A phenylalanine on a loop of the target, a ChrR-like cupin domain-containing protein, offers its aromatic ring beside a stretch of largely nonpolar strand surface. An 89-residue minibinder lays its first helix across this site, with its fourth strand alongside the loop. All structures and effects on binding described here are computed, not measured.

Target sequence: MTIRINADFSQRIVVQPSDYHWVESPMPGVQRMMLDRVGGETARATSIVRYEPFSEFSPHIHSGGEEFFVLEGVFSDEHQRYGKGSYVRNPIGSSHTPKIGKEGATIFVKLQQFDEKDTEQKVIDTQTQPWFQGLVGGLKVMPLHEFESEHVALVKWAPNTQFTAHQHWGGEEIFVLEGTFHDEHGRYPKGSWLRSPHLSRHSPFTKEEGALIYVKTGHL

Starting binder sequence: SREEENLKIALLLAGFLASTLLNELVEDPRDYDHPYEYYISGDVIDIYVYVVKKGNAGQLEDYDYIEFSFRYNDKDGSFEVSYRIFRRN

Structure prediction before any mutation:
Amino acid sequence: MTIRINADFSQRIVVQPSDYHWVESPMPGVQRMMLDRVGGETARATSIVRYEPFSEFSPHIHSGGEEFFVLEGVFSDEHQRYGKGSYVRNPIGSSHTPKIGKEGATIFVKLQQFDEKDTEQKVIDTQTQPWFQGLVGGLKVMPLHEFESEHVALVKWAPNTQFTAHQHWGGEEIFVLEGTFHDEHGRYPKGSWLRSPHLSRHSPFTKEEGALIYVKTGHL
Amino acid sequence: SREEENLKIALLLAGFLASTLLNELVEDPRDYDHPYEYYISGDVIDIYVYVVKKGNAGQLEDYDYIEFSFRYNDKDGSFEVSYRIFRRN
């Protein structure tokens, strides 16, 4: 039986913090806010995952790949600690043993979504990386990954910045890390997740708070 | 090296920025290949993102392209970015 959550990828979906529903994982000390999901135990899934302090796991193989961004706390394994703002890609077939310390951890994670040819393992501490000019004044970009049509980046929006209406071939997925993101359809505070289908259009902008967003395009 | 790192970052940045701009050039970007060429002169990296319909034979100068120019700034580790879209009539 396939579990399906927001599984019609032709539809625009918005989940905001006011919509969150935390579900206990089978694993003690772990809760999930499931954003989209197709499948059972080896699901294609996008979730926010919250780990209580001192959680541990058996060695874990990423059979379909794992891509995550640390939102709060510290996620660790036998190799290193990944603090807030870490972007991590663990390709298909990689393994590690997660261990959560006193800080706990909250991550934004995408599972089982790697192309077999996308084999690069990455760890980027985005808090120490430079920002680069975007297409318009007021936008800064930190590119994180590219594979064929897929692009992952952080985008920093200065206050009161407008970008023209545009289409997203292969869709666009946004997680709001800081501030408040807007478009003609609504207002999206920190913690909001937006998944926009292939060929969707919008005219995004910011107000006085600006925004920092995690963006993936070209994968839908 | 620093030059190699700058090129790697510039290529990633060009790809991300081009993904937005390609919607203005073609009906369906998935029908096209986007081979890159690049040239480095001092602080400047020029990257050409070509628009080549899959299955076409030809030389790169025969196709439309997006040209990015990235000027690296050693003081803050950033690039100044400009771009131009070239269409063959």

Each candidate is compared with its parent, the best design up to that point. Residues belong to the binder unless marked as the target's.

The predicted effect of G15R on binding is detrimental. G15, in the first helix, only grazes target E146 and H151. Arginine forms a salt bridge with that glutamate, but L12 loses target H145 and F16 loses target V155. Accommodating the long side chain may cost more in neighboring packing than the charge pair returns.

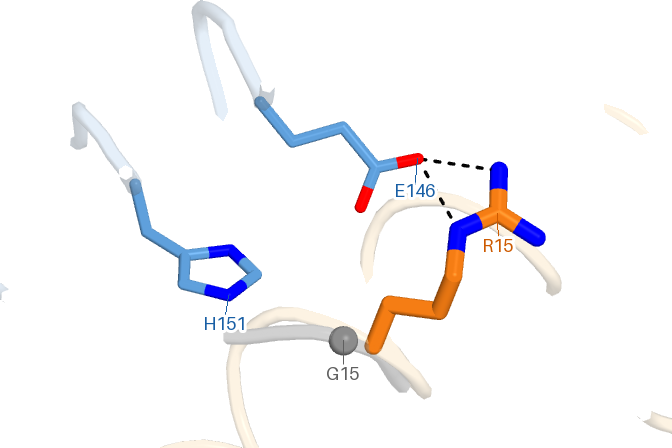
G15R beside target E146 and H151, with the old side chain in gray, the new one in orange and target residues in blue. The close-ups each come from a single predicted structure, whose polar contacts are dashed; the text counts only contacts that most of the models share.

When P29I is introduced, the modelled complex is about as tight as before. Proline and isoleucine both rest against target W169 from a binder loop, so either nonpolar side chain seems adequate for the indole ring. The parent keeps its proline.

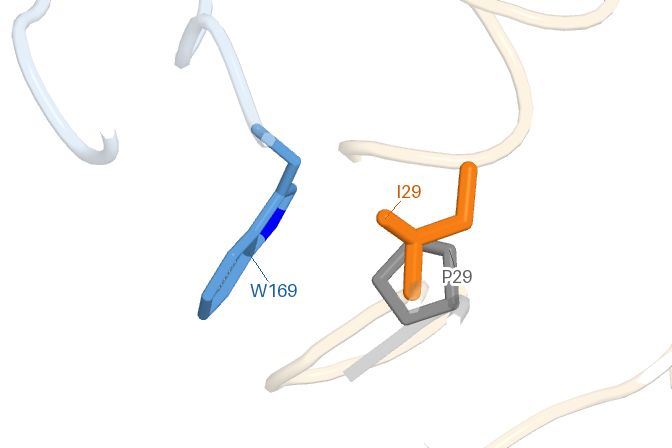
P29I beside target W169.

L17R with Y36F is predicted to make a far looser binder. In the parent, helix residue L17 lies against target L135, while Y36, in the first strand, has no consistent partner on the target. The candidate cannot be placed reliably. A charge in a nonpolar contact is a plausible cause, although the two changes are not separated.

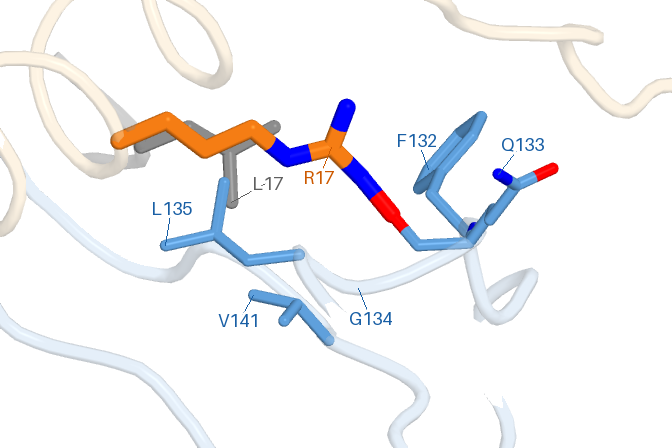
L17R with target F132, L135 and V141.

For F79T, the computed direction of binding is upward. F79, in the fourth strand, leans on target F132, whereas threonine makes a hydrogen bond to the backbone of target Q133. A small hydroxyl-bearing residue appears well suited to the main chain of this loop. This candidate becomes the parent.

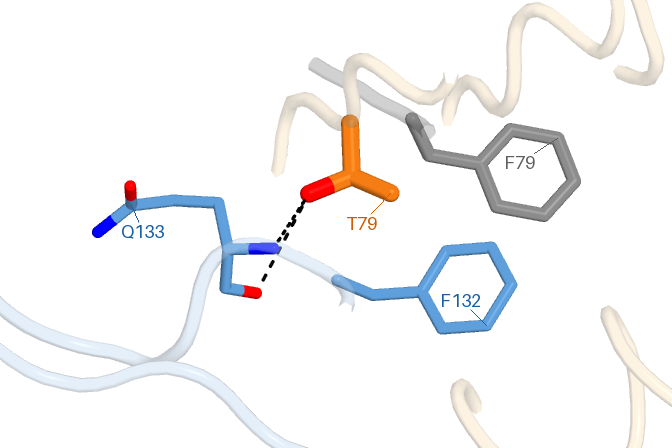
F79T beside target F132 and Q133.

Together, G15Q and E24Y push predicted binding sharply downward. Glutamine, like glycine, hardly engages the target. Helix residue E24, however, touches target H166, hydrogen-bonds to the backbone of target Q167 and pairs with the charge of target R201. Tyrosine retains only the histidine contact, and N23 parts from target W169. The lost polar interactions probably matter, though G15Q may contribute.

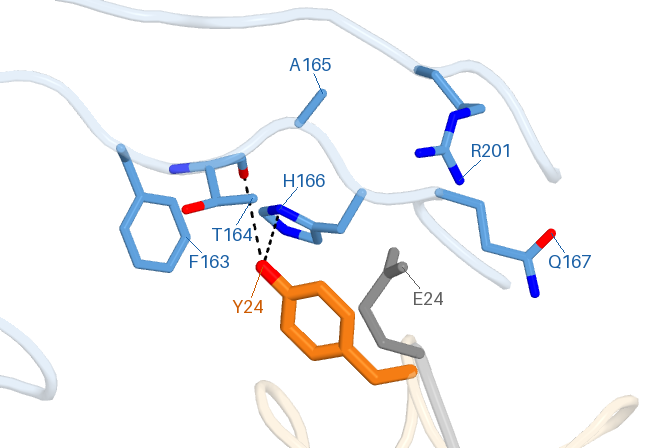
E24Y with target H166, Q167 and R201.

The effect of L13I on modelled binding is unfavorable. Both isomers reach from the helix to target F132, V141 and P143. Nearby, L17 gains target G134 while F16 loses target V155. Isoleucine branches closer to the backbone than leucine does, which may alter how the helix settles.

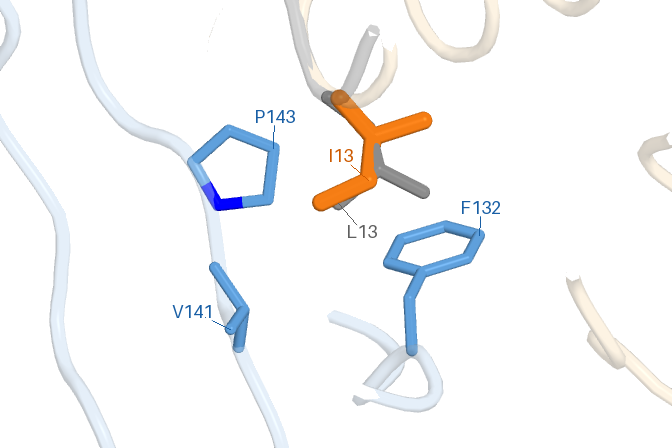
L13I among target F132, V141 and P143.

When F16Q and T79S are introduced, the complex is predicted to be weaker. F16 extends from the helix over target V141, H151, A153, V155 and V215. Glutamine touches target P143 and H151 and hydrogen-bonds to the backbone of target H145 and V152, apparently a poor exchange for broad nonpolar packing. S79 preserves the bond to target Q133 and touches target F132, so suspicion falls mainly on position 16.

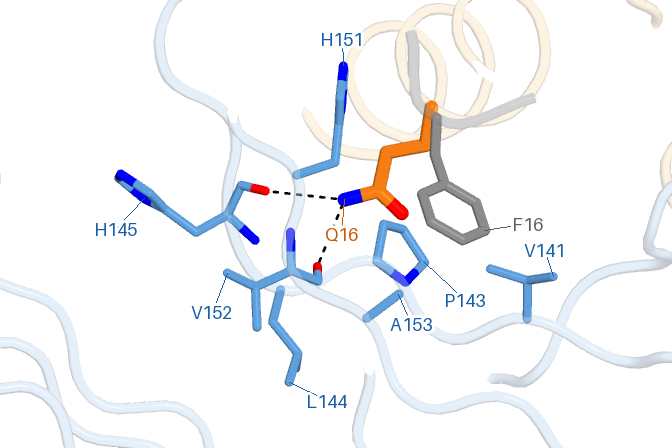
F16Q with target V141, P143, H145, H151, V152 and A153.

L13V is expected to loosen binding relative to the parent. Valine still meets target F132 and P143 but falls short of target V141, and L12 loses target H145. Taken with the isoleucine result, this suggests that position 13 prefers the shape of leucine to a β-branched side chain.

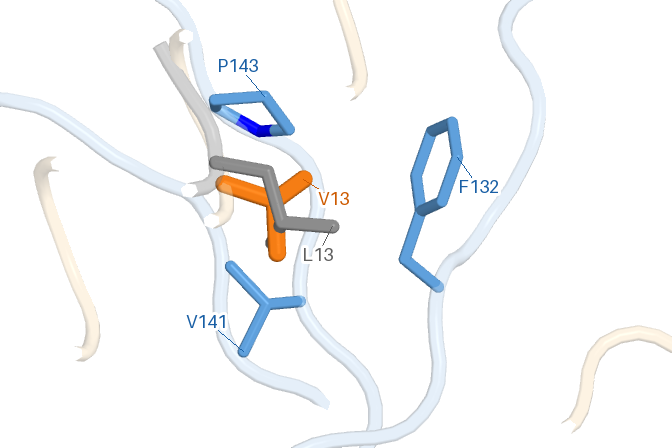
L13V among target F132, V141 and P143.

With L17S, predicted binding moves downward. Serine remains against target L135, as leucine was, so the contacts alone do not explain the decline. A small polar group presumably covers that nonpolar partner less well, a reading consistent with the earlier candidate carrying arginine here.

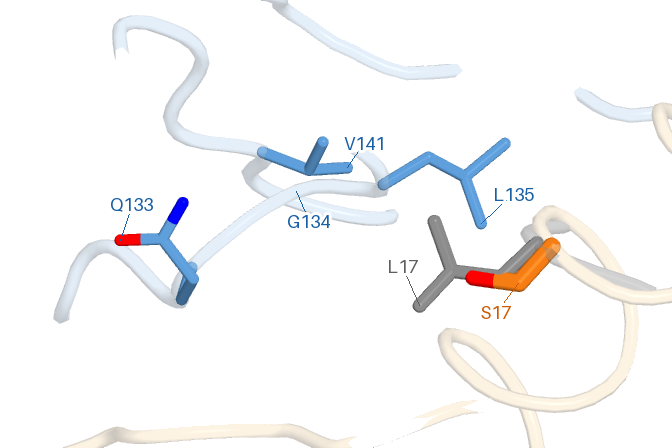
L17S with target Q133, G134, L135 and V141.

G15R combined with P29L pushes computed binding down. Arginine again forms the salt bridge with target E146 that glycine cannot, and leucine takes the place of proline against target W169. Because G15R was also unfavorable alone, it is the likelier cause.

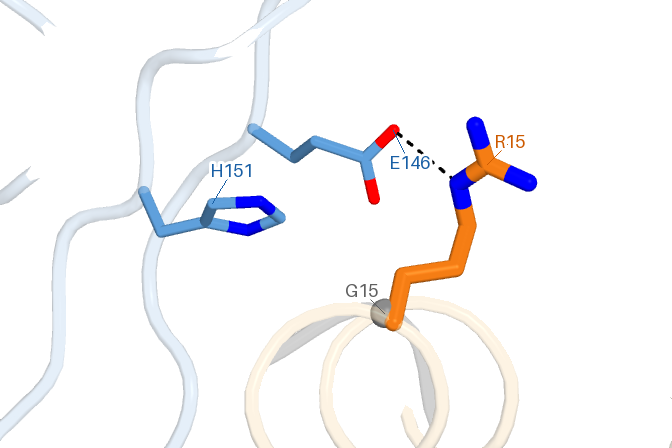
G15R beside target E146 and H151.

The predicted effect of D74F is strongly favorable. The aspartate, in a binder loop, makes no lasting contact with the target, but phenylalanine reaches target F132. In addition, I9 meets target P130, and G77 forms a main-chain hydrogen bond with the backbone of target Q133. Pairing the rings plausibly buries nonpolar surface and draws the loops together. The change joins F79T in the parent.

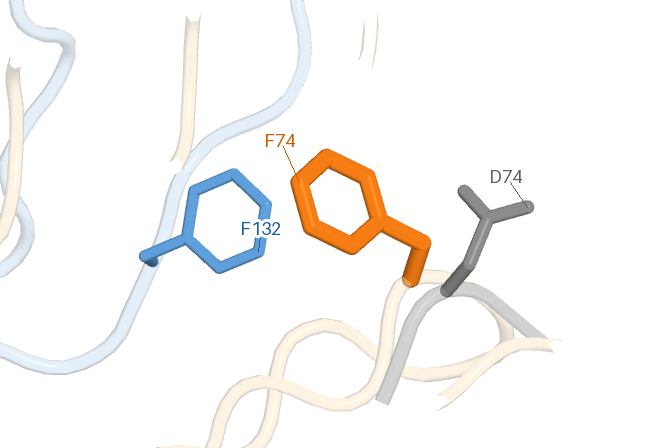
D74F beside target F132.

When L13F and F16I are introduced, the modelled complex is far weaker. In the parent, L13 and F16 cover adjoining patches that share target V141. No dependable arrangement emerges for the candidate, so its contacts cannot be read. Enlarging one side chain while shrinking the other may spoil the fit, even though both remain hydrophobic.

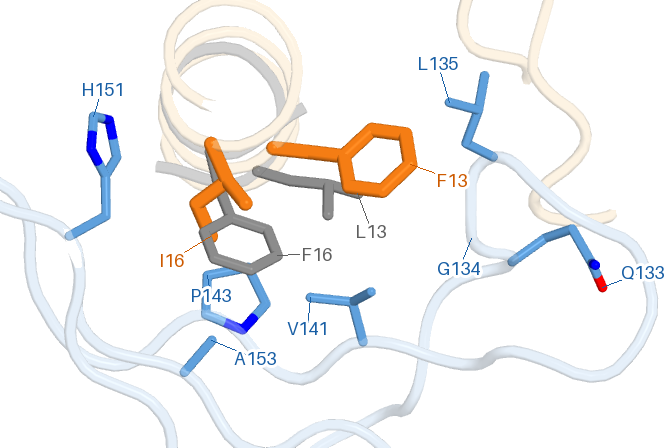
L13F and F16I with target L135, V141, P143, H151 and A153.

F74Q is expected to give a looser binder than the parent. The contact with target F132 disappears, and glutamine finds no stable replacement. Since neutral glutamine and charged aspartate both fare worse than phenylalanine, the benefit seems to involve the nonpolar ring and not merely the removal of a charge.

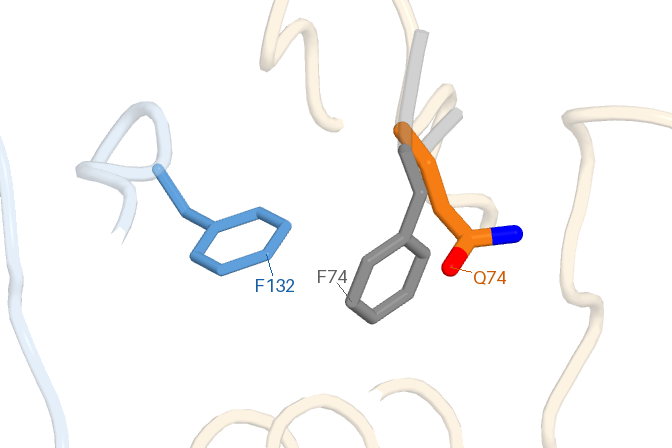
F74Q beside target F132.

For T20I with Y72I, the predicted direction is upward. Helix position 20 still contacts target L135 and F163, and position 72, in the third strand, still contacts target F132, while I9 loses target P130. These contacts do not account for the gain. Each change removes a hydroxyl beside nonpolar partners, which may help, but neither can be credited alone. Both pass into the parent.

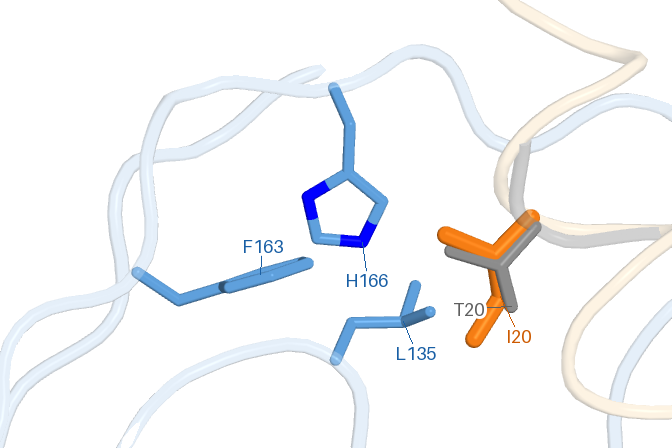
T20I with target L135, F163 and H166.

F74Y pushes modelled binding steeply downward. Tyrosine does not hold the contact with target F132, and the binder shifts. I20 gains target H166 and L21 moves from target L135 to target Q167, while N23 loses target W169 and E24 loses target H166. The added hydroxyl may be too bulky or too polar for this position, where aspartate and glutamine also trail phenylalanine.

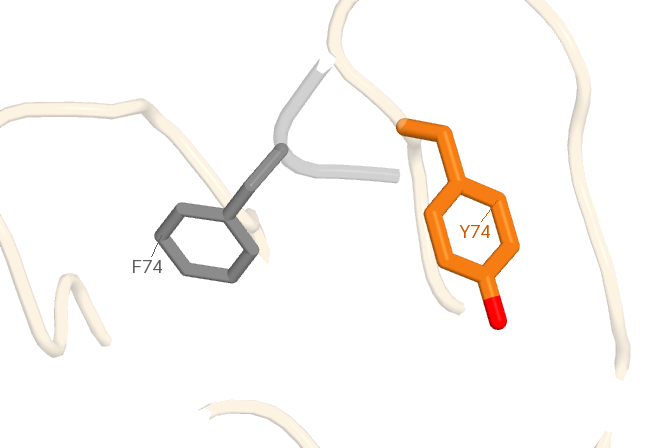
F74Y, with the parent superimposed on the candidate.

The best design overall carries T20I, Y72I, D74F and F79T. It is predicted to bind far better than the starting binder, and its interface is modelled with confidence.

Final binder sequence: SREEENLKIALLLAGFLASILLNELVEDPRDYDHPYEYYISGDVIDIYVYVVKKGNAGQLEDYDYIEFSFRINFKDGSTEVSYRIFRRN

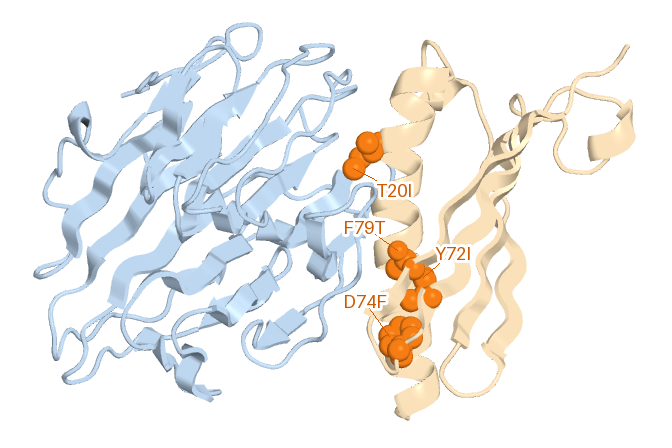
The whole final complex, with the target in pale blue, the binder in pale orange and the side chains that differ from the start as orange spheres.

The predictions favor a binder that surrounds target F132 with nonpolar side chains: phenylalanine at 74, leucine at 13, and isoleucine at 9 and 72. Along the helix, they favor phenylalanine at 16 over the target's strands, leucine at 17 against target L135, and isoleucine at 20 against target L135 and F163. The isoleucines at 20 and 72 are supported only as a pair, and position 9 is never varied. Position 29 accepts proline or isoleucine against target W169.

The favored polar residues have specific partners. Threonine at 79 and the main chain of G77 bond to the backbone of target Q133, while glutamate at 24 engages the backbone of target Q167 and the charge of target R201. The predictions argue against arginine in place of G15, β-branched residues at 13, serine at 17, and aspartate, glutamine or tyrosine at 74. Less directly, through paired changes, they also discourage arginine at 17 and replacing F16 or E24. A new salt bridge or hydrogen bond appears to be of little value on this target when it comes at the expense of the helix's packing.